Substitutions in a nanobody modelled against an ArsR family transcriptional regulator

The starting design was a 125-residue nanobody (VHH) placed against an ArsR family transcriptional regulator from Bacteroidota, whose sequence here may represent a single domain. All structures and outcomes below were computed, and none has been tested experimentally.

Target: MELLEVIKSLSNETRLNILKWLKDPYAHFPKEELSEEALELGVCVSDIAKKAGMSVPTVSDYLKTMAVANILIATRRGQWTYYKRNEQLLQELAMHIKNVL

Starting design: QVQLVESGGGSVQAGGSLRLSCAASGKTSSIYAMGWFRQAPGKEREGVAALAKLSGITYYADSVKGRFTVSLDNAKNTVYLQMNSLKPEDTALYYCAATTTFTVRKLSVSEYDYWGQGTQVTVSA

In silico complex, binder last:
């Protein structure tokens, strides 16, 4: 995937907010059951949509776009899909912006 | 242009070890990432291990985690694959690959532009 398409996956205020919320789920998602799953799998689609104040289909499309760019990691467990940040790719992107661009 | 030459392949019994080397030449300063891929007969080429040159971050297929280690000697522009606890299912032609552009999936064949000729690894039971 080209770098421009990775950058385009972040070119939306809601997608940027999702990244921020997933960086610290405990600060943004008050449910107790997030503690263990937030550590391993991230946050499920419905909770992210509720935080965003948007429909599940719309937020699901945002999350899929970000996962195709590998900015998020999707994990399906049962009927639920969880998303967390891909910290390795984000670190590489930050270093690339700083040192190459 | 970047040229890649693999070496270090061979035959070993299960449980053994091998170290593969891949020497890069040409415009090596433009290399963003280097990786190891493998192809067994009748199977598609698959990613094994990779390293982003600037960050030093490494990536591994689940099937080799804990057994294989990728490393880079920047001075020699050479990437290594240390393969320990080898299994018969590791038998394949191993390729070195490099890319000069930012990549999002370091173990994806489609993200690499430069390829070596391959070195055979055979692991007998």
């Amino acid at each position: 995937m080209e770098l421009l398409e990775v950058i385009k996956s972040l070119s939306n205020e809601t997608r940027l907010n999702i990244l921020k919320w997933l960086k610290d789920p405990y600060a943004h998602f008050p449910k107790e059951e997030l503690s263990e799953e937030a550590l391993e799998l991230g946050v499920c689609v419905s909770d992210i949509a509720k935080k965003a104040g948007m429909s599940v289909p719309t937020v699901s499309d945002y999350l899929k776009t970000m996962a195709v760019a590998n900015i998020l990691i999707a994990t399906r467990r049962g009927q639920w899909t969880y998303y967390k940040r891909n910290e390795q790719l984000l670190q590489e992107l930050a270093m690339h912006i700083k040192n190459v661009l | 242009q970047v040229q890649l030459v693999e070496s270090g392949g061979g035959s070993v019994q299960a449980g053994g070890s091998l170290r593969l080397s891949c020497a890069a030449s040409g415009k090596t300063s433009s290399i963003y990432a280097m990786g190891w891929f493998r192809q067994a007969p009748g199977k598609e080429r698959e990613g094994v291990a990779a390293l982003a040159k600037l960050s030093g971050i490494t990536y591994y297929a689940d099937s080799v985690k804990g057994r294989f280690t990728v490393s880079l000697d920047n001075a020699k522009n050479t990437v290594y694959l240390q393969m320990n606890s080898l299994k018969p299912e590791d038998t394949a032609l191993y390729y070195c690959a490099a890319t000069t552009t930012f990549t999002v999936r370091k173990l994806s064949v489609s993200e690499y532009d430069y390829w070596g000729q391959g070195t055979q690894v055979t692991v007998s039971a």

Residues are numbered sequentially along each chain, not by an antibody scheme. The binder lay across the target's C-terminal helical segment and reached its N-terminus. In CDR3, Phe102 sat against target Leu3, Leu89, Glu92, Leu93 and His96, while binder Val104 and Arg105 met the region around target Asn70. Leu54, Ile57 and Tyr59 of CDR2 ran along the target from Gln88 to Asn99. Target Glu92 formed hydrogen bonds with binder Tyr32 and Tyr59 and a salt bridge with binder Lys106. Each mutant was built on, and compared with, the best design so far, called the incumbent.

Mutant 1. L54V was combined with V104T. In CDR2, Leu54 had rested on target Met95 and Asn99; in CDR3, Val104 had touched target Met1 and Leu89 and made a backbone hydrogen bond to Asn70. Predicted affinity fell, and the starting design was kept. No reliable binding mode emerged, so the contacts offered no explanation and neither substitution could be blamed individually.

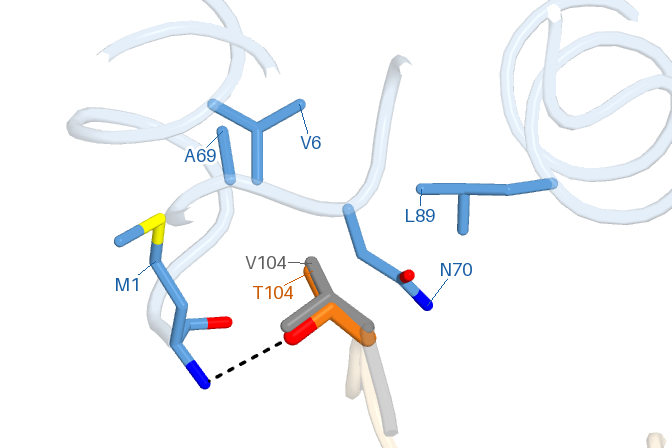
V104T beside target Met1, Val6, Asn70 and Leu89, with the old side chain in gray, the new one in orange and target residues in blue. These views use one predicted model apiece and draw its polar contacts as dashes; a bond that most other predictions lack is treated as absent in the text.

Mutant 2. T99V and F102W both altered CDR3. Binder Thr99 had no steady contact with the target, whereas Phe102 occupied the patch formed by target Leu3, Leu89, Glu92, Leu93 and His96. The pair was expected to hurt binding and was dropped. The complex could not be modelled with confidence. Losing the threonine hydroxyl might have disturbed the loop, but the two changes were not separated.

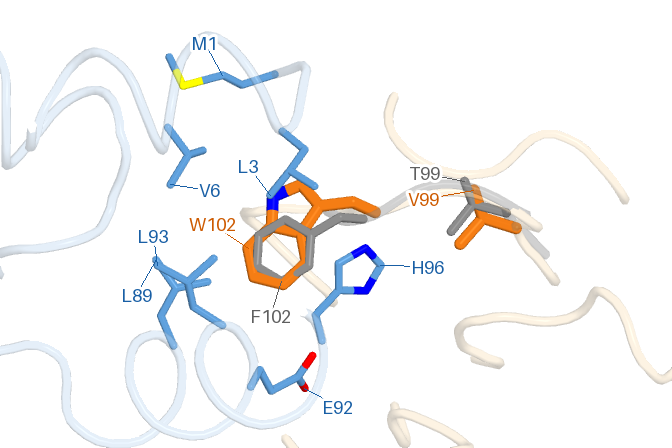
F102W and T99V, with target Leu3, Leu89, Glu92, Leu93 and His96.

Mutant 3. E111Y replaced a CDR3 glutamate that only grazed target Met1. Computed binding went down, leaving the incumbent in place. The mutant had no dependable placement, and so faint an original contact did not explain why. The glutamate may have mattered to the binder's own loop structure.

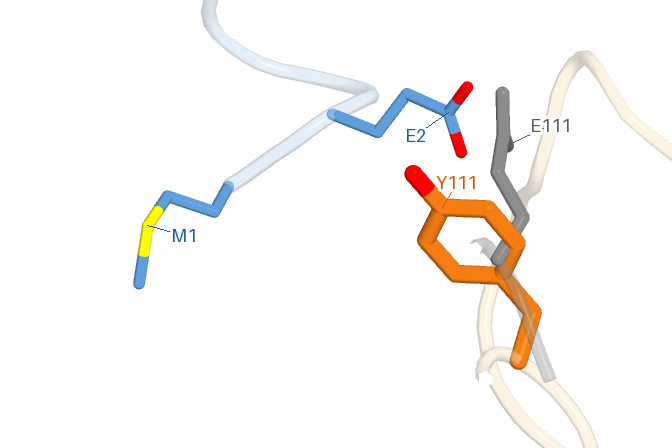
E111Y near target Met1 and Glu2.

Mutant 4. A52S in CDR2 was paired with F102W. Ala52 had scarcely reached target Glu92, and Phe102 lay in the leucine-rich patch. Together the substitutions were expected to enhance affinity, and both were carried forward. Ser52 hydrogen-bonded to target Glu92, as did binder Ser55, while Trp102 kept the phenylalanine's partners and added target Val6. Binder Leu54 shifted from target Asn99 to His96 and Val100, and packing was lost between binder Tyr59 and target Glu92 and between binder Val104 and target Leu89. A hydroxyl beside the carboxylate and a broader ring on the hydrophobic patch were both plausible contributors. Tryptophan was evidently compatible with the site, which cast suspicion on T99V in mutant 2.

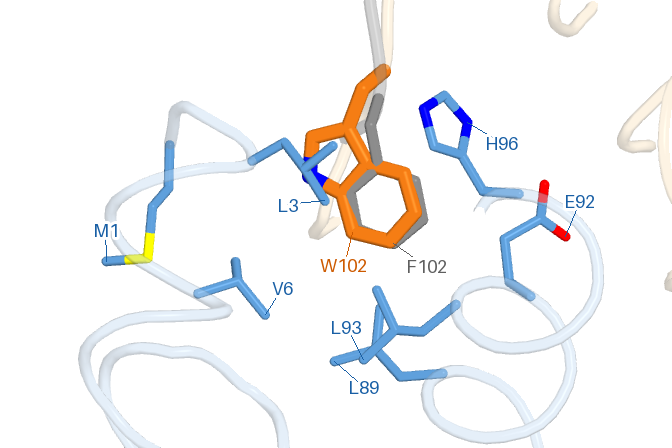
F102W among target Leu3, Val6, Leu89, Glu92, Leu93 and His96.

Mutant 5. R105W changed the CDR3 arginine that hydrogen-bonded to the backbone of target Ala67 and Val68 and leaned on Asn70. Predicted affinity fell sharply, and arginine stayed. No convincing complex was obtained. Arginine can present several hydrogen-bond donors to backbone carbonyls from the end of a flexible chain, an arrangement that a rigid indole probably could not reproduce.

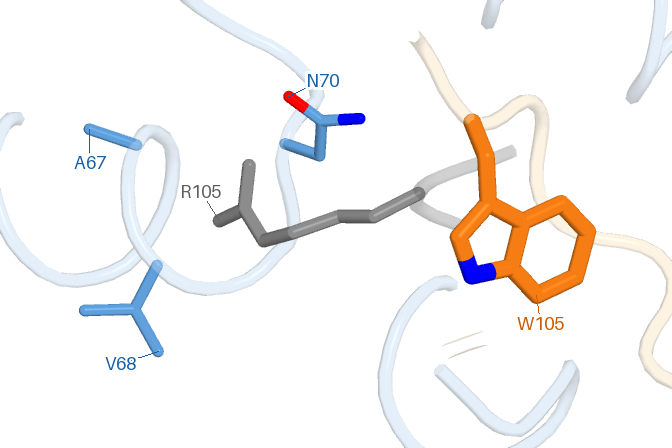
R105W beside target Ala67, Val68 and Asn70.

Mutant 6. S52T and L54V were introduced together in CDR2. Ser52 had hydrogen-bonded to target Glu92, and Leu54 had covered target Met95, His96 and Val100. This combination was expected to reduce affinity greatly and was not retained. Its position on the target was uncertain. Threonine preserves the hydroxyl, but its extra methyl group may have crowded the approach to Glu92; the effect could not be disentangled from that of the valine.

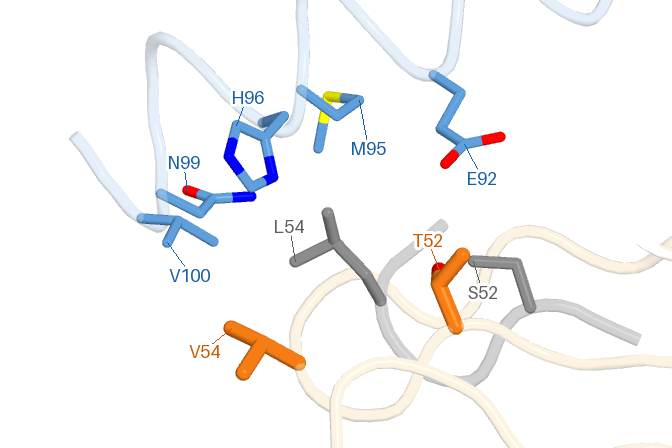
L54V and S52T, with target Glu92, Met95, His96, Asn99 and Val100.

Mutant 7. R105K and K106F altered adjacent CDR3 residues. Arg105 had bonded to the backbone of target Ala67 and Val68, while Lys106 by now only brushed target Glu92. Computed binding went down steeply, so the incumbent stood. The mutant found no well-defined pose. Lysine keeps arginine's charge but lacks its planar array of donors, and phenylalanine removed a positive charge near Glu92. Either could have been responsible.

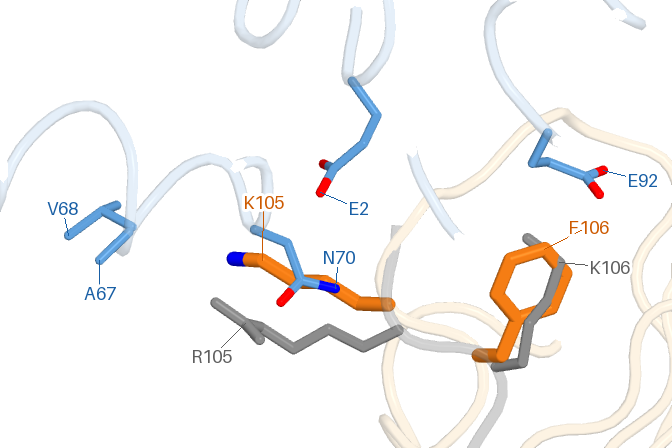
R105K and K106F, with target Ala67, Val68, Asn70 and Glu92.

Mutant 8. Y32K replaced the CDR1 tyrosine that hydrogen-bonded to target Glu92 and His96. A large fall in predicted affinity followed, and the substitution was discarded. The binder could no longer be placed reliably. Although lysine could in principle pair with the glutamate, a flexible amine was apparently a poor substitute for a hydroxyl held in position by a ring.

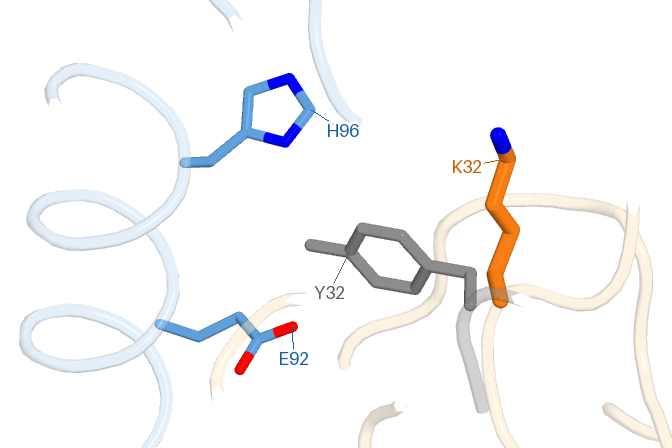
Y32K next to target Glu92 and His96.

Mutant 9. V104T was tested alone. Binder Val104 had lain against target Met1, with its backbone hydrogen-bonded to target Asn70. The substitution was expected to help, and this mutant became the incumbent. Thr104 kept both interactions, added a hydrogen bond to the Met1 backbone and took over contact with target Val6 from binder Trp102. Binder Tyr32 also settled against target His96. Threonine is close to valine in shape, so it probably supplied a polar contact at little cost to packing. The result of mutant 1 may thus have reflected the accompanying L54V or the earlier sequence background.

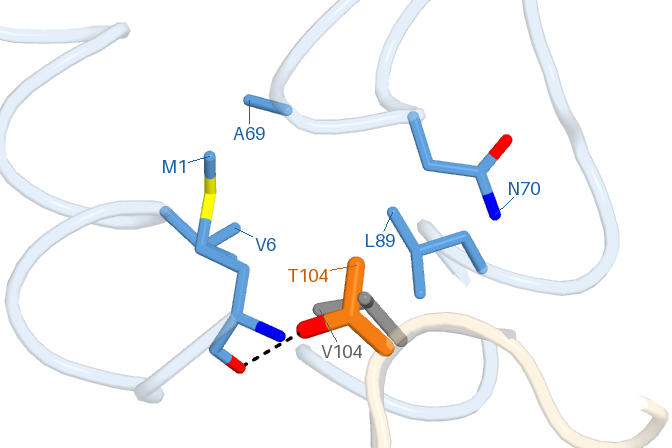
V104T with target Met1, Val6, Ala69, Asn70 and Leu89.

Mutant 10. Y32F was combined with R105N. Tyr32 had hydrogen-bonded to target Glu92 and His96 and packed against the latter; Arg105 had engaged target Ala67, Val68 and Asn70. The pair was expected to hurt considerably, and neither change was kept. Phe32 made only glancing contact, Asn105 had no stable partner, and binder Leu54 left target Val100. Binder Ile57 gained packing and Lys106 a salt bridge with target Glu92, without compensating. The missing hydroxyl and the shorter reach of asparagine had probably loosened two separate parts of the interface.

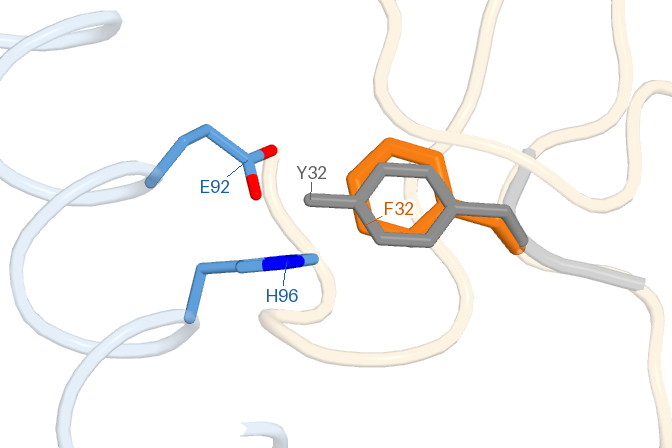
Y32F beside target Glu92 and His96.

Mutant 11. I57S accompanied R105Y. Ile57 of CDR2 had rested on target Gln88 and Gln91, and Arg105 had held the backbone of target Ala67 and Val68. Predicted affinity dropped a long way, and the incumbent was unchanged. No trustworthy pose was found. Serine offers little packing surface and tyrosine lacks arginine's charge and multiple donors, so both changes were plausible causes.

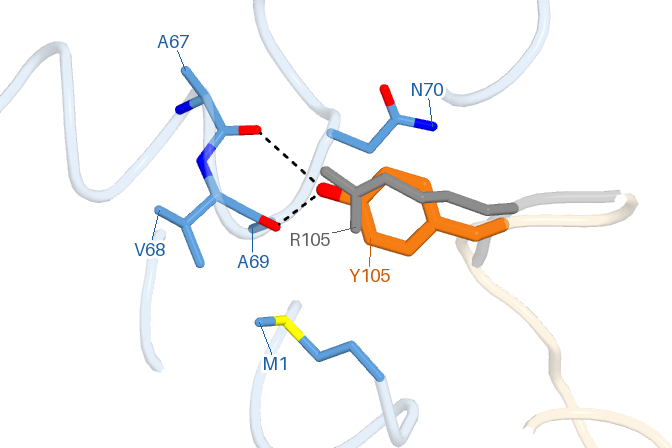
R105Y near target Ala67, Val68, Ala69 and Asn70.

Mutant 12. Y32F alone removed the hydroxyl through which binder Tyr32 bonded to target Glu92 and His96. Computed binding went down markedly, and tyrosine was retained. Phe32 hardly touched either residue, and binder Leu54 lost its packing on target Met95, His96 and Val100. New contacts from binder Ile57 to target Glu92 and from binder Glu111 to the target Met1 backbone did not offset this. The hydroxyl therefore seemed to help seat neighbouring CDR2 as well. Its loss could by itself have accounted for mutant 10, leaving the cost of R105N unresolved.

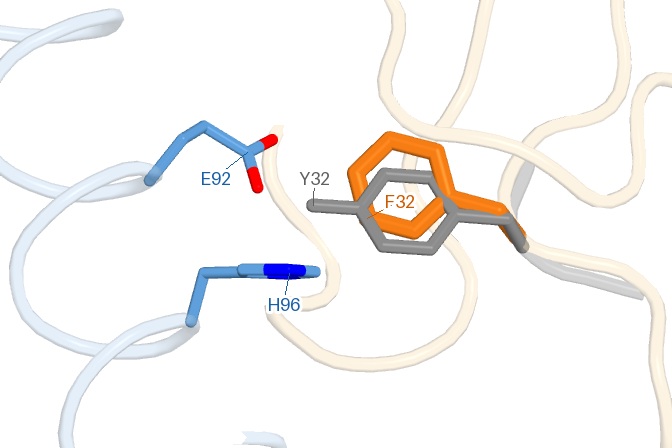
Y32F as a single substitution, with target Glu92 and His96.

Mutant 13. W102F restored the original residue where Trp102 contacted target Leu3, Leu89, Glu92, Leu93 and His96. The reversion was expected to reduce affinity, so tryptophan stayed. Phe102 touched the same residues and binder Glu111 gained a hydrogen bond to the target Met1 backbone, but binder Tyr32 lost both its hydrogen bond and its packing with target His96. This comparison isolated a benefit of tryptophan, whose larger ring may have filled the patch better and supported the neighbouring tyrosine contact.

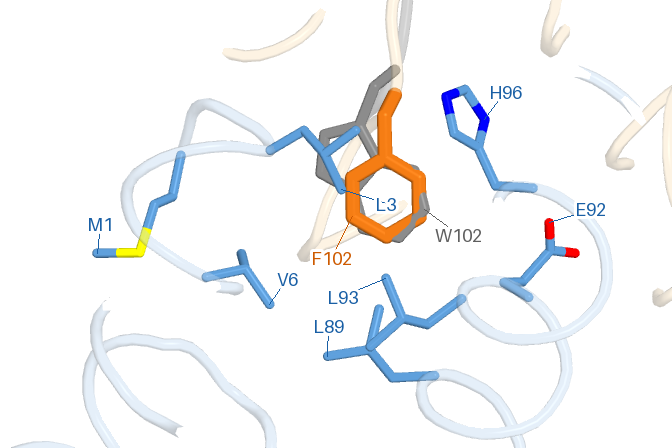
W102F among target Leu3, Leu89, Glu92, Leu93 and His96.

Mutant 14. L54V and T58L both lay in CDR2. Leu54 had covered target Met95, His96 and Val100, and Thr58 had made a backbone hydrogen bond to target Gln88. Predicted affinity rose, and both substitutions passed into the incumbent. Val54 stayed on target Val100 and gained a backbone hydrogen bond to Asn99, while Leu58 preserved the bond to Gln88. Binder Ser55, Ile57 and Lys106 now packed against target Glu92, although binder Tyr32 lost its hydrogen bond to that residue. CDR2 may have settled closer to the helix. Since L54V had also appeared in mutants 1 and 6, its effect seemed to depend on context, and neither substitution could be credited alone.

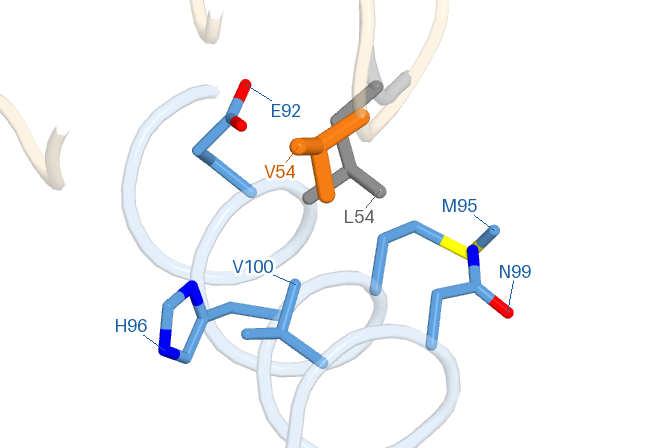
L54V with target Glu92, Met95, His96, Asn99 and Val100.

Mutant 15. Y59N replaced the CDR2 tyrosine that lay against target Gln88 and hydrogen-bonded to Glu92. It was expected to reduce affinity severely and was rejected. The modelled complex was too uncertain to interpret. Asparagine can form hydrogen bonds, but it probably lacked the reach and the flat surface needed to serve both partners.

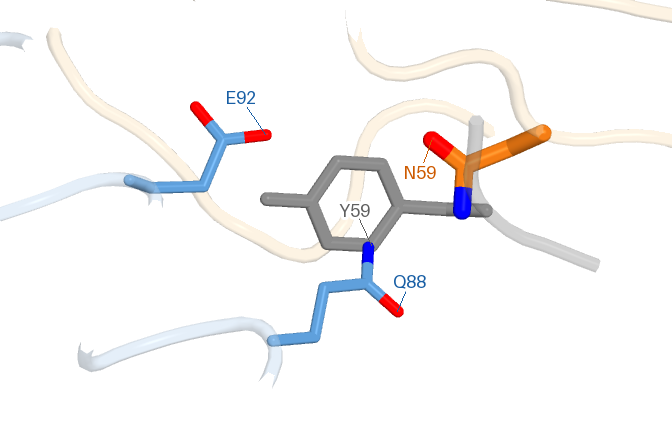
Y59N beside target Gln88 and Glu92.

Mutant 16. W102I and T104W were made together in CDR3. Trp102 had occupied the leucine-rich patch, and Thr104 had contacted target Met1, Val6 and Asn70. Computed binding went far down, and the incumbent was kept. No credible placement resulted. Isoleucine may have underfilled the patch, or tryptophan may have been too bulky beside the target's N-terminus; the pair did not distinguish these possibilities.

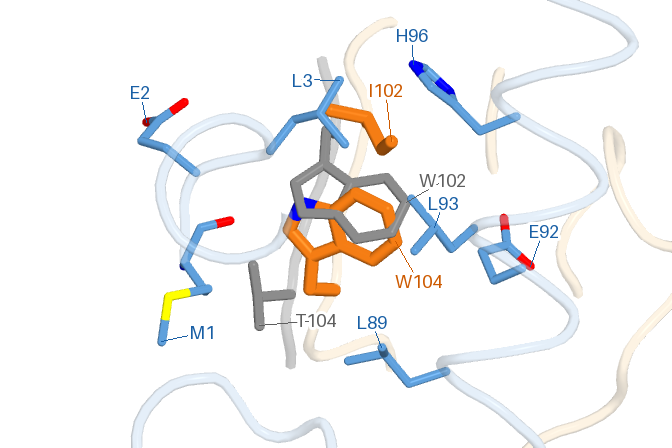
T104W and W102I, with target Met1, Leu3, Leu89, Glu92, Leu93 and His96.

The best design overall was mutant 14, carrying A52S, L54V, T58L, F102W and V104T. Its predicted affinity was far above that of the starting design, although its interface was modelled with only moderate confidence.

Final design: QVQLVESGGGSVQAGGSLRLSCAASGKTSSIYAMGWFRQAPGKEREGVAALSKVSGILYYADSVKGRFTVSLDNAKNTVYLQMNSLKPEDTALYYCAATTTWTTRKLSVSEYDYWGQGTQVTVSA

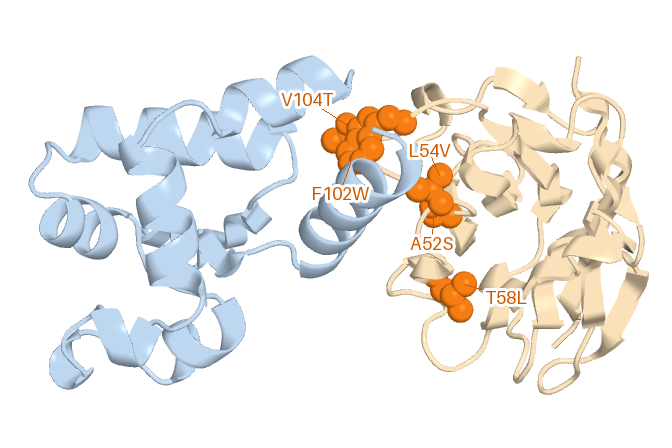
The whole final complex, with the target in pale blue, the binder in pale orange and the side chains that differ from the start as orange spheres.

For this target, the predictions favored a large aromatic residue at binder position 102, tryptophan over phenylalanine, on the patch of target Leu3, Leu89 and Leu93. Around target Glu92 and His96 they favored well-placed hydroxyl groups: tyrosines at binder positions 32 and 59 had direct support, and serines at 52 and 55 hydrogen-bonded to the glutamate in the final model. Binder position 104 suited a small, branched polar residue able to bond to the target Met1 backbone. Arginine was preferred at binder position 105, facing the backbone of target Ala67 and Val68; every mutant lacking it fared much worse, though only tryptophan was tested alone. Aliphatic residues at binder positions 54 and 57 completed the packing along the helix, with Val54 favored only alongside Leu58 in the later background.

The clearest changes to avoid were phenylalanine or lysine at binder position 32, asparagine at 59, tryptophan at 105 and, less severely, tyrosine at 111. S52T, I57S, T99V, W102I, T104W and K106F were disfavored only in pairs, so their individual effects remained uncertain.